# Designing a nanobody against a bacterial cytidyltransferase-like protein

The target is a bacterial cytidyltransferase-like protein, and the binder is a 118-residue nanobody (VHH).

Target sequence: MIVYTGGTFDLFHVGHVELLKKCKELGEVVVSVNTDEFVLQYKGLKPNVCLEHRIEVLLACRYVDKVIVNEGGKDSKPAILCVKPDIIVVGDDWAPPKNYLKQLSVTQQWLDEHNIKLMFVPYCKKTSSSKIRASCEK

Starting nanobody: QVKLEESGGGLVQAGGSLRLSCAASGSIDDIMVMGWFRQAPGKEREFVADITTFNGKTYYADSVKGRFTIYRDNYKNTVYLQMNSLKPEDTAVYYCNAKSWYYPVSYWGQGTQVTVSS

Predicted complex (target, then binder):
Amino acid sequence: MIVYTGGTFDLFHVGHVELLKKCKELGEVVVSVNTDEFVLQYKGLKPNVCLEHRIEVLLACRYVDKVIVNEGGKDSKPAILCVKPDIIVVGDDWAPPKNYLKQLSVTQQWLDEHNIKLMFVPYCKKTSSSKIRASCEK
Amino acid sequence: QVKLEESGGGLVQAGGSLRLSCAASGSIDDIMVMGWFRQAPGKEREFVADITTFNGKTYYADSVKGRFTIYRDNYKNTVYLQMNSLKPEDTAVYYCNAKSWYYPVSYWGQGTQVTVSS
Repeated sequence: MIVYTGGTFDLFHVGHVELLKKCKELGEVVVSVNTDEFVLQYKGLKPNVCLEHRIEVLLACRYVDKVIVNEGGKDSKPAILCVKPDIIVVGDDWAPPKNYLKQLSVTQQWLDEHNIKLMFVPYCKKTSSSKIRASCEK
Repeated sequence: QVKLEESGGGLVQAGGSLRLSCAASGSIDDIMVMGWFRQAPGKEREFVADITTFNGKTYYADSVKGRFTIYRDNYKNTVYLQMNSLKPEDTAVYYCNAKSWYYPVSYWGQGTQVTVSS
């Protein structure tokens, strides 16, 4: 069972660990990591931790088996097709009313055609990169 | 670095079969996916098939589904393309392609000619 989860994973924290632990309960975990350039374009700010260091931190996490860089930006299909996962996992902060399919640039039909299941898992809301940065500024 | 060596091309009559091989050497642990592209004279290079090193899953271009089968050997450093029911339209140079983990750098073989006569 190959599990795919995508994100920036900036300022790696326990919320990330909880998500990845749930992914690991399902199988082997491949993390797709957003580039600094995509995050800048999408959010208007670069990540606090550069891509190379975010990759190193992720590979040190016991719940991560492999990492791929998401070079498709807003279009997740190239990374997904390279990995060919059985399941894509997202945090429940992307559940309705947010449309995570649009965020990945895929449709339910496309997922079904590729035999890919989508799973939502509880995401820790106690911590975020924004909260960590705000507390460091004090 | 990854080096790719193709073999198995040649001339075959329509309806016939060929098997292409691509052997990878060098930093093979870095390879995420291996596959085949083809380019006919005067046409753009097109995807044919690929297979993941991680879980052995395959994808095929619509034009070859049901006729071509991609697979890996037991050591996962050689990829084969079994081409059955060949048509003149399959005539092309076939290129082995590999993409790496982390930054998906593409590696290309030199190509092997497949010619299908009517």

The site spans strand residues, including the target's Val30 and Lys66 to Val69, helical residues such as Ile55 and Leu81, and a loop bearing Lys84 and Asp86. Numbering is sequential along each chain and follows no antibody scheme.

All structures and binding effects described here are computed predictions, not experimental measurements. Every substitution is in the nanobody, and each design is built on and compared with the baseline, the best design up to that point.

## 1. p.Lys57Trp

Lys57 in CDR2 lies against the target's Lys84 and forms a salt bridge with its Asp86. With tryptophan here, the design is a poorer predicted binder and is dropped. It has no reliable modelled pose, but losing the charge that pairs with Asp86 is a plausible cause.

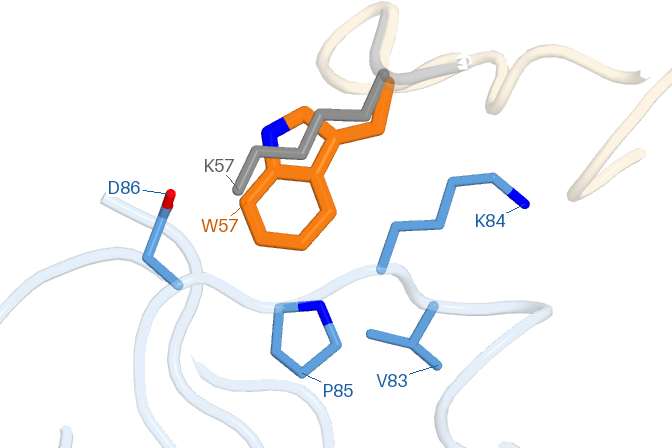
p.Lys57Trp overlaid on the earlier pose near Lys84 and Asp86, with the old side chain gray, the new one orange and target residues blue. Dashes in these pictures mark polar contacts in a single prediction; the text counts only contacts that most of the models share.

## 2. p.Asn55Gln

Asn55 in CDR2 touches the target's Ile2 and hydrogen-bonds to the backbone of its Lys84. Lengthening the amide gives a better predicted binder, which becomes the baseline. Gln55 keeps the Ile2 contact but loses the hydrogen bond, so the contacts do not explain the gain.

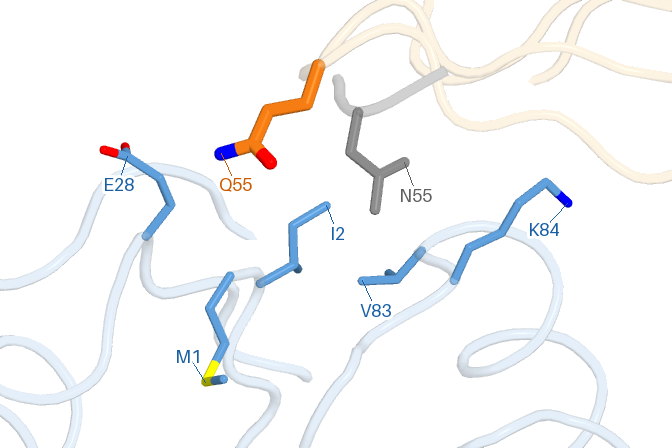
p.Asn55Gln beside the target's Met1, Ile2, Glu28 and Lys84.

## 3. p.Tyr103Trp

Tyr103 in CDR3 rests on the target's Leu51 and Ile55. Predicted binding is about the same with tryptophan, and tyrosine stays. Trp103 keeps Leu51 and trades Ile55 for Val69, apparently an even exchange of nonpolar contacts.

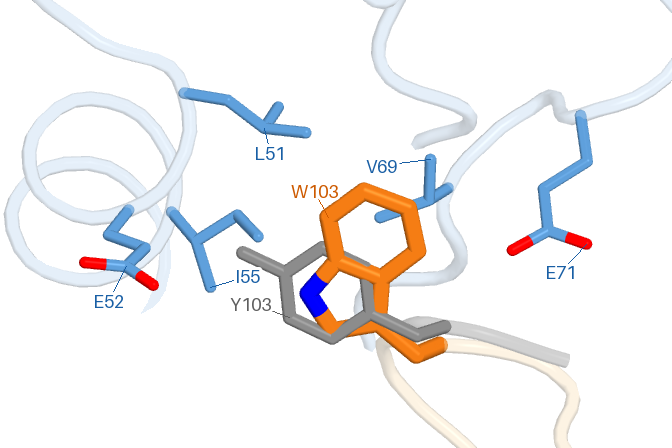
p.Tyr103Trp among the target's Leu51, Ile55 and Val69.

## 4. p.Thr52Gly

Thr52 in CDR2 packs against the target's Lys84. Removing its side chain yields a better predicted binder and a new baseline. Gly52 only grazes Lys84, and the binder's Pro104 loses a contact with the target's Val69. Lost contacts do not account for a gain, though glycine may give Lys84 more room or let CDR2 relax.

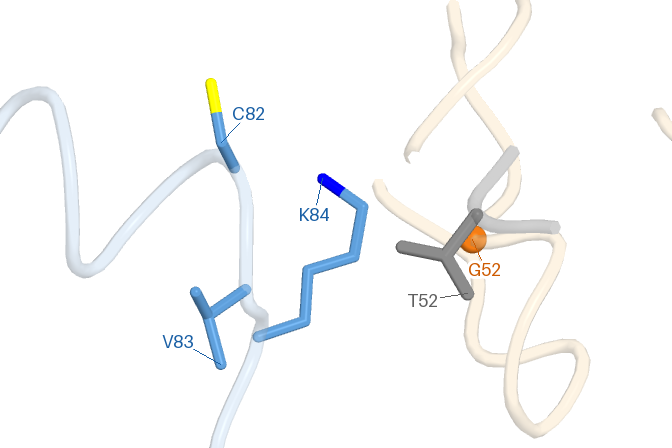
p.Thr52Gly next to the target's Cys82, Val83 and Lys84.

## 5. p.Lys57Ile

Isoleucine replaces the CDR2 lysine that contacts the target's Lys84 and pairs with Asp86. The result is a far poorer predicted binder, so lysine is retained. No dependable pose emerges. Both a branched and an aromatic hydrophobe fall short here, suggesting that nonpolar bulk cannot replace the salt bridge.

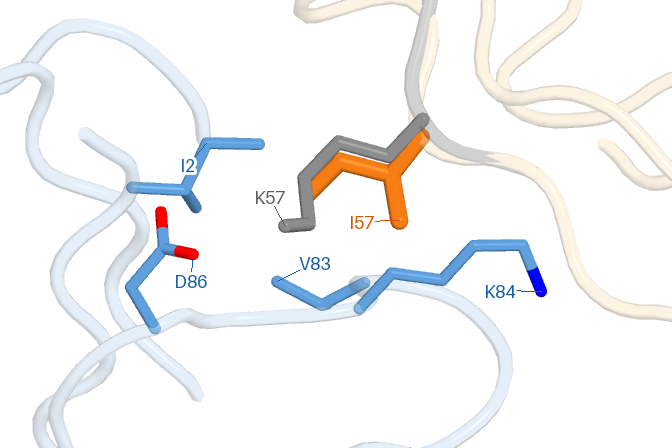
p.Lys57Ile overlaid on the earlier pose near the target's Lys84 and Asp86.

## 6. p.Tyr103Trp

In the baseline carrying Gly52, Tyr103 touches the target's Leu51 and Val69. Tryptophan again leaves predicted binding essentially unchanged and is not adopted. It meets the same residues, so the larger ring seems to find nothing extra.

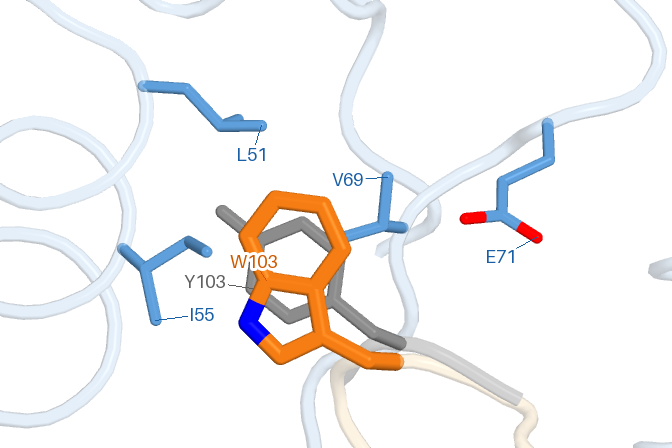
p.Tyr103Trp with the target's Leu51, Ile55, Val69 and Glu71.

## 7. p.Tyr103Arg

Arginine takes the place of the ring lying on the target's Leu51 and Val69. This design is a comparable predicted binder, and the baseline stands. Arg103 keeps Val69, loses Leu51 and forms a salt bridge with the target's Glu71. The charge pair may simply offset the lost packing.

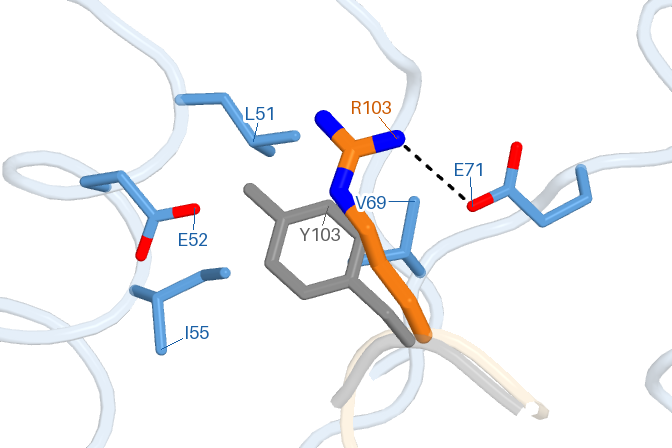
p.Tyr103Arg near the target's Leu51, Val69 and Glu71.

## 8. p.Tyr59His and p.Pro104Val

Tyr59 in CDR2 contacts the target's His114, while Pro104 in CDR3 contacts its Ile68 and Glu71. Together the substitutions make little difference to predicted binding, and neither is kept. His59 instead packs against and hydrogen-bonds to Lys84, while Val104 retains only Ile68. Both changes could be neutral, or their effects could cancel.

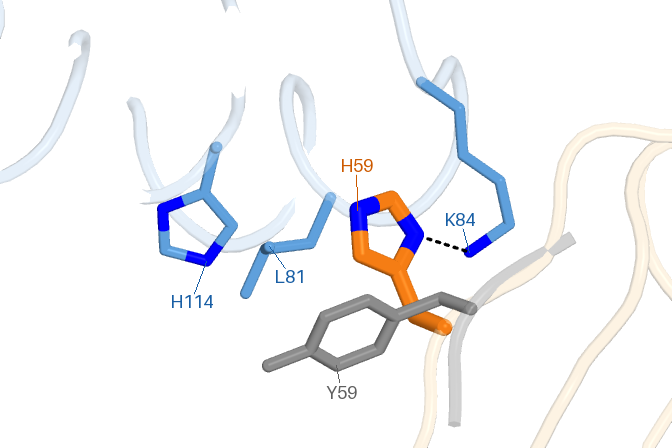
p.Tyr59His near the target's Leu81, Lys84 and His114.

## 9. p.Val33Ala

Val33 in CDR1 makes only glancing contact with the target's Cys82 and Lys84. Trimming it to alanine produces a far poorer predicted binder, which is set aside. The model cannot place this design confidently, and such light contacts hardly explain the drop. Valine may support the shape of the nanobody's binding face.

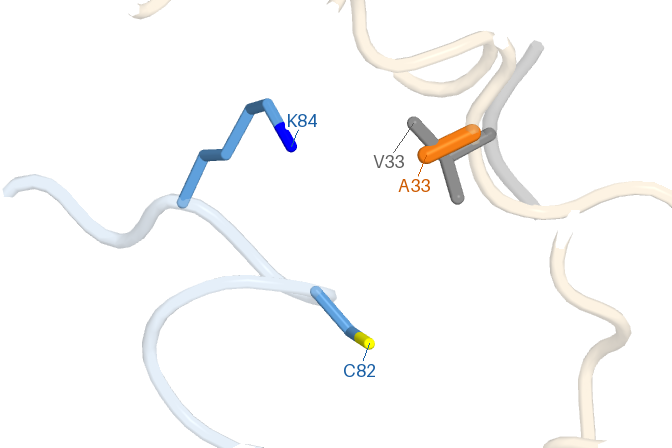
p.Val33Ala beside the target's Cys82 and Lys84.

## 10. p.Pro104Lys

Pro104 sits against the target's Ile68 and Glu71. Lysine makes the design a far poorer predicted binder, and proline remains. Although Glu71 offers an opposite charge, no trustworthy pose results. Since valine is tolerated in design 8, the trouble may be lysine's length or charge more than the loss of the proline ring.

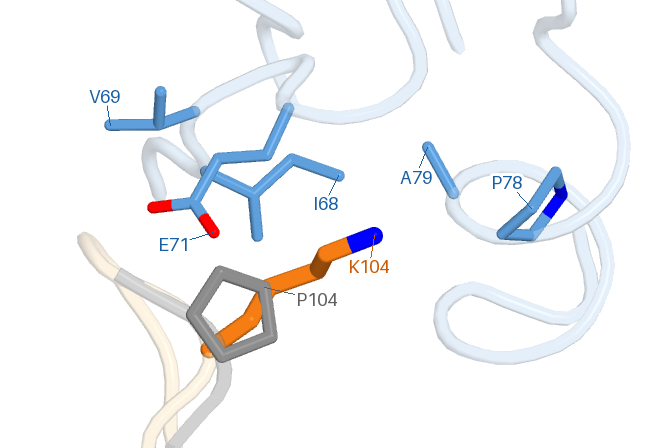
p.Pro104Lys near the target's Ile68, Val69 and Glu71.

## 11. p.Asp50Asn and p.Tyr103Gln

Asp50 in CDR2 forms a salt bridge with the target's Lys84, and Tyr103 covers its Leu51 and Val69. The double substitution is a far poorer predicted binder and is discarded. Its pose is too uncertain to interpret. Neutralizing Asp50 is the likelier cause, given that position 103 accepts other long side chains, but neither change is tested alone.

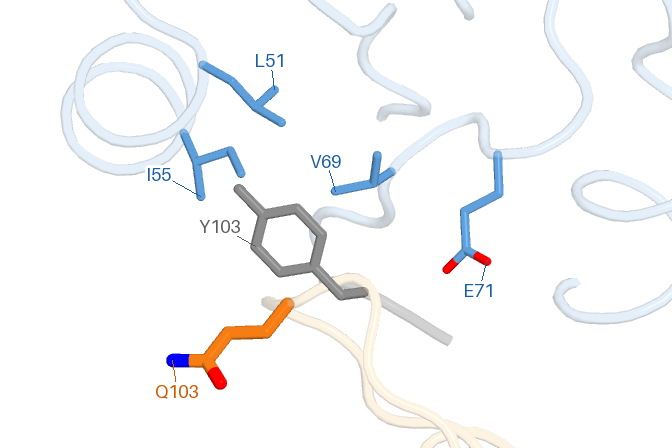
p.Tyr103Gln with the target's Leu51, Ile55, Val69 and Glu71.

## 12. p.Phe54Met

Phe54 in CDR2 lies across the target's Glu28, Val30, Asp65 and Lys66. A better predicted binder results with methionine, and it takes over as the baseline. Met54 keeps these contacts except Asp65, while the binder's Gln55 now touches the target's Met1 and hydrogen-bonds to Glu28. A flexible nonpolar chain may cover Val30 while letting its neighbor settle closer.

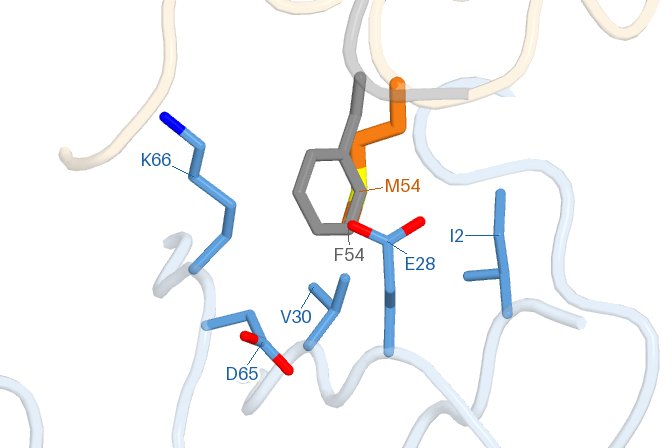
p.Phe54Met among the target's Glu28, Val30, Asp65 and Lys66.

## 13. p.Tyr59Leu and p.Pro104Ser

In this baseline, Tyr59 touches the target's His114 and Pro104 touches its Glu71. The pair gives a better predicted binder, and both substitutions carry forward. Leu59 packs on the target's Leu81, Ser104 only brushes Ile68, Val69 and Glu71, and the binder's Tyr103 loses contact with Leu51. The leucine pairing is a good hydrophobic match and serine may free CDR3, but the credit cannot be divided.

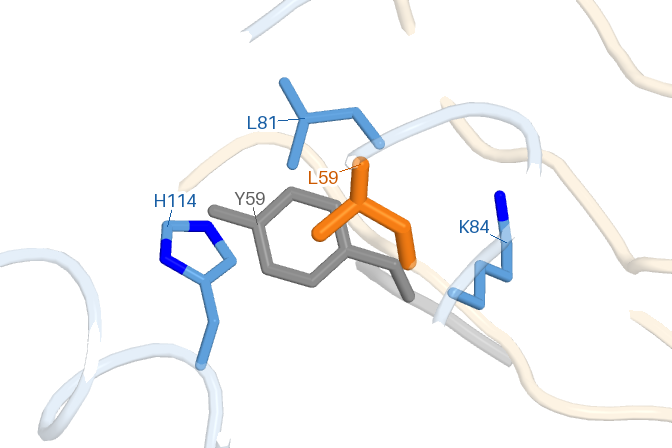
p.Tyr59Leu near the target's Leu81, Lys84 and His114.

## 14. p.Tyr103Arg

Tyr103 now rests on the target's Ile55 and Val69. With arginine, the design is neither a better nor a poorer predicted binder, so tyrosine stays. Arg103 gives up that packing for a salt bridge with the target's Glu52, and the binder's Lys57 gains a hydrogen bond to the Lys84 backbone. Polar gains again seem to balance nonpolar losses.

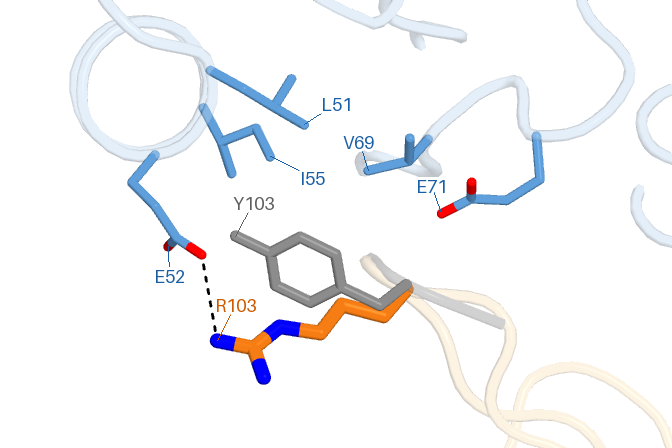
p.Tyr103Arg near the target's Glu52, Ile55 and Val69.

## 15. p.Tyr102Gln

Tyr102 in CDR3 packs against the target's Ile55, Leu59 and Val67, and its backbone hydrogen-bonds to those of Val67 and Val69. Glutamine makes a better predicted binder, which is adopted as the baseline. Gln102 keeps the backbone bonds but packs only on Ile55, and the binder's Val33 loses contact with Cys82. The backbone pairing probably matters more than the ring, though the contacts leave the gain unexplained.

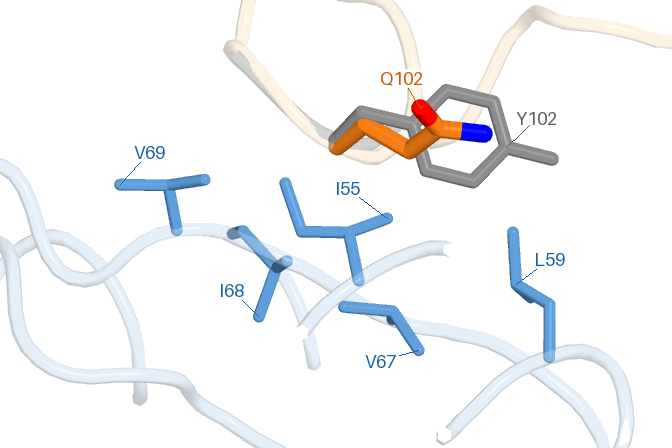
p.Tyr102Gln beside the target's Ile55, Leu59, Val67 and Val69.

## 16. p.Tyr103Ala

Alanine replaces the tyrosine covering the target's Ile55 and Val69. This is a poorer predicted binder and is not kept. Ala103 scarcely reaches Val69 and Glu71, although the binder's Val33 regains contact with Cys82. A methyl group seems too short to supply either the packing of a ring or the salt bridge of arginine.

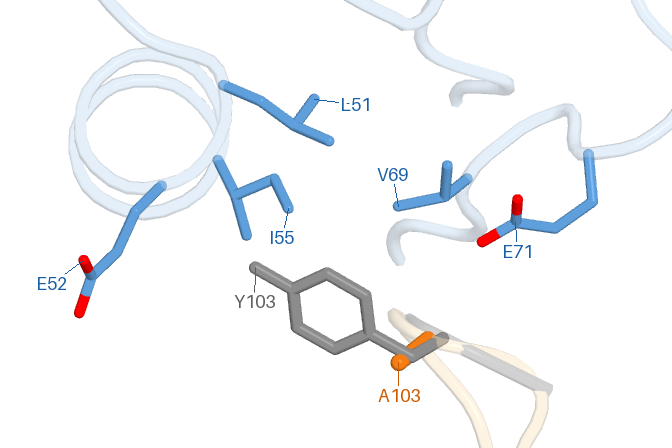
p.Tyr103Ala with the target's Ile55, Val69 and Glu71.

## 17. p.Tyr103Phe

Phenylalanine removes just the hydroxyl from the ring on the target's Ile55 and Val69. Predicted binding holds roughly level, and the baseline is unchanged. Phe103 keeps both contacts and adds Leu51, which suggests that the hydroxyl contributes little.

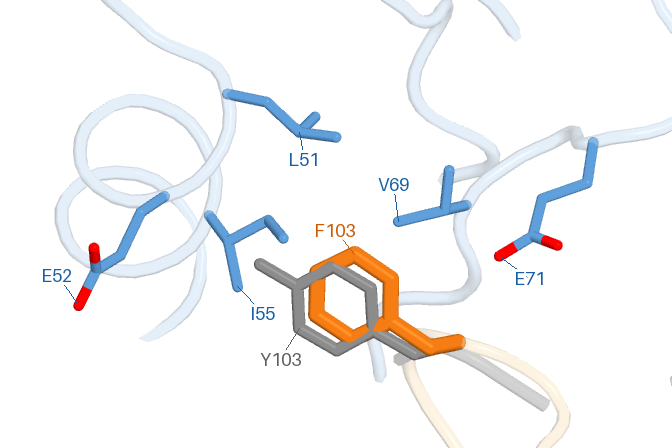
p.Tyr103Phe among the target's Leu51, Ile55 and Val69.

## The final design and what the target favors

The best design overall is design 15, a far better predicted binder than the starting nanobody, with a confidently modelled interface. It carries p.Thr52Gly, p.Phe54Met, p.Asn55Gln, p.Tyr59Leu, p.Tyr102Gln and p.Pro104Ser.

Final nanobody: QVKLEESGGGLVQAGGSLRLSCAASGSIDDIMVMGWFRQAPGKEREFVADIGTMQGKTLYADSVKGRFTIYRDNYKNTVYLQMNSLKPEDTAVYYCNAKSWQYSVSYWGQGTQVTVSS

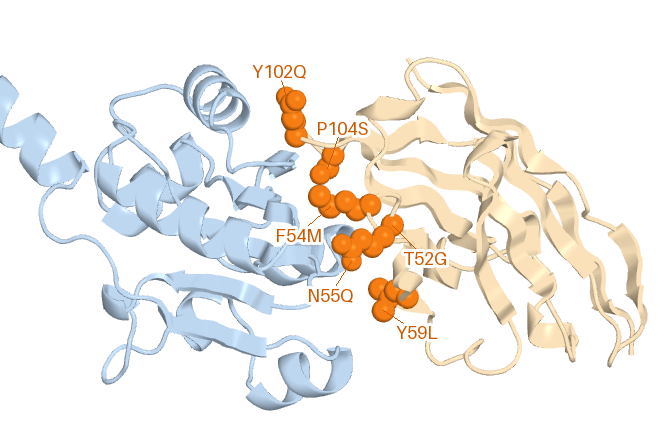
The final complex, with the target pale blue, the binder pale orange and side chains that differ from the start as orange spheres.

In CDR2, the predictions favor complementary charges: Asp50 against the target's Lys84, and Lys57 against its Asp86. Around these they favor glycine at 52, a flexible methionine at 54 over the target's Val30, and glutamine at 55 reaching its Met1, Ile2 and Glu28. Leucine at 59 suits the target's Leu81, though it is tested only alongside serine at 104.

In CDR3, the favored arrangement pairs the backbone of position 102 with the target's Val67 and Val69, with glutamine preferred to tyrosine. Position 103 calls for a large side chain, either an aromatic ring on the nonpolar patch or arginine reaching a glutamate. The binder's Met32, on the target's Ile68 and Cys82, and Trp101, on its Val30 and Lys66, also form part of the interface but are never varied.

The predictions argue against hydrophobic replacements for Lys57, alanine at 33 or 103, and lysine at 104. They also advise caution about neutralizing Asp50, although that evidence comes from a double substitution.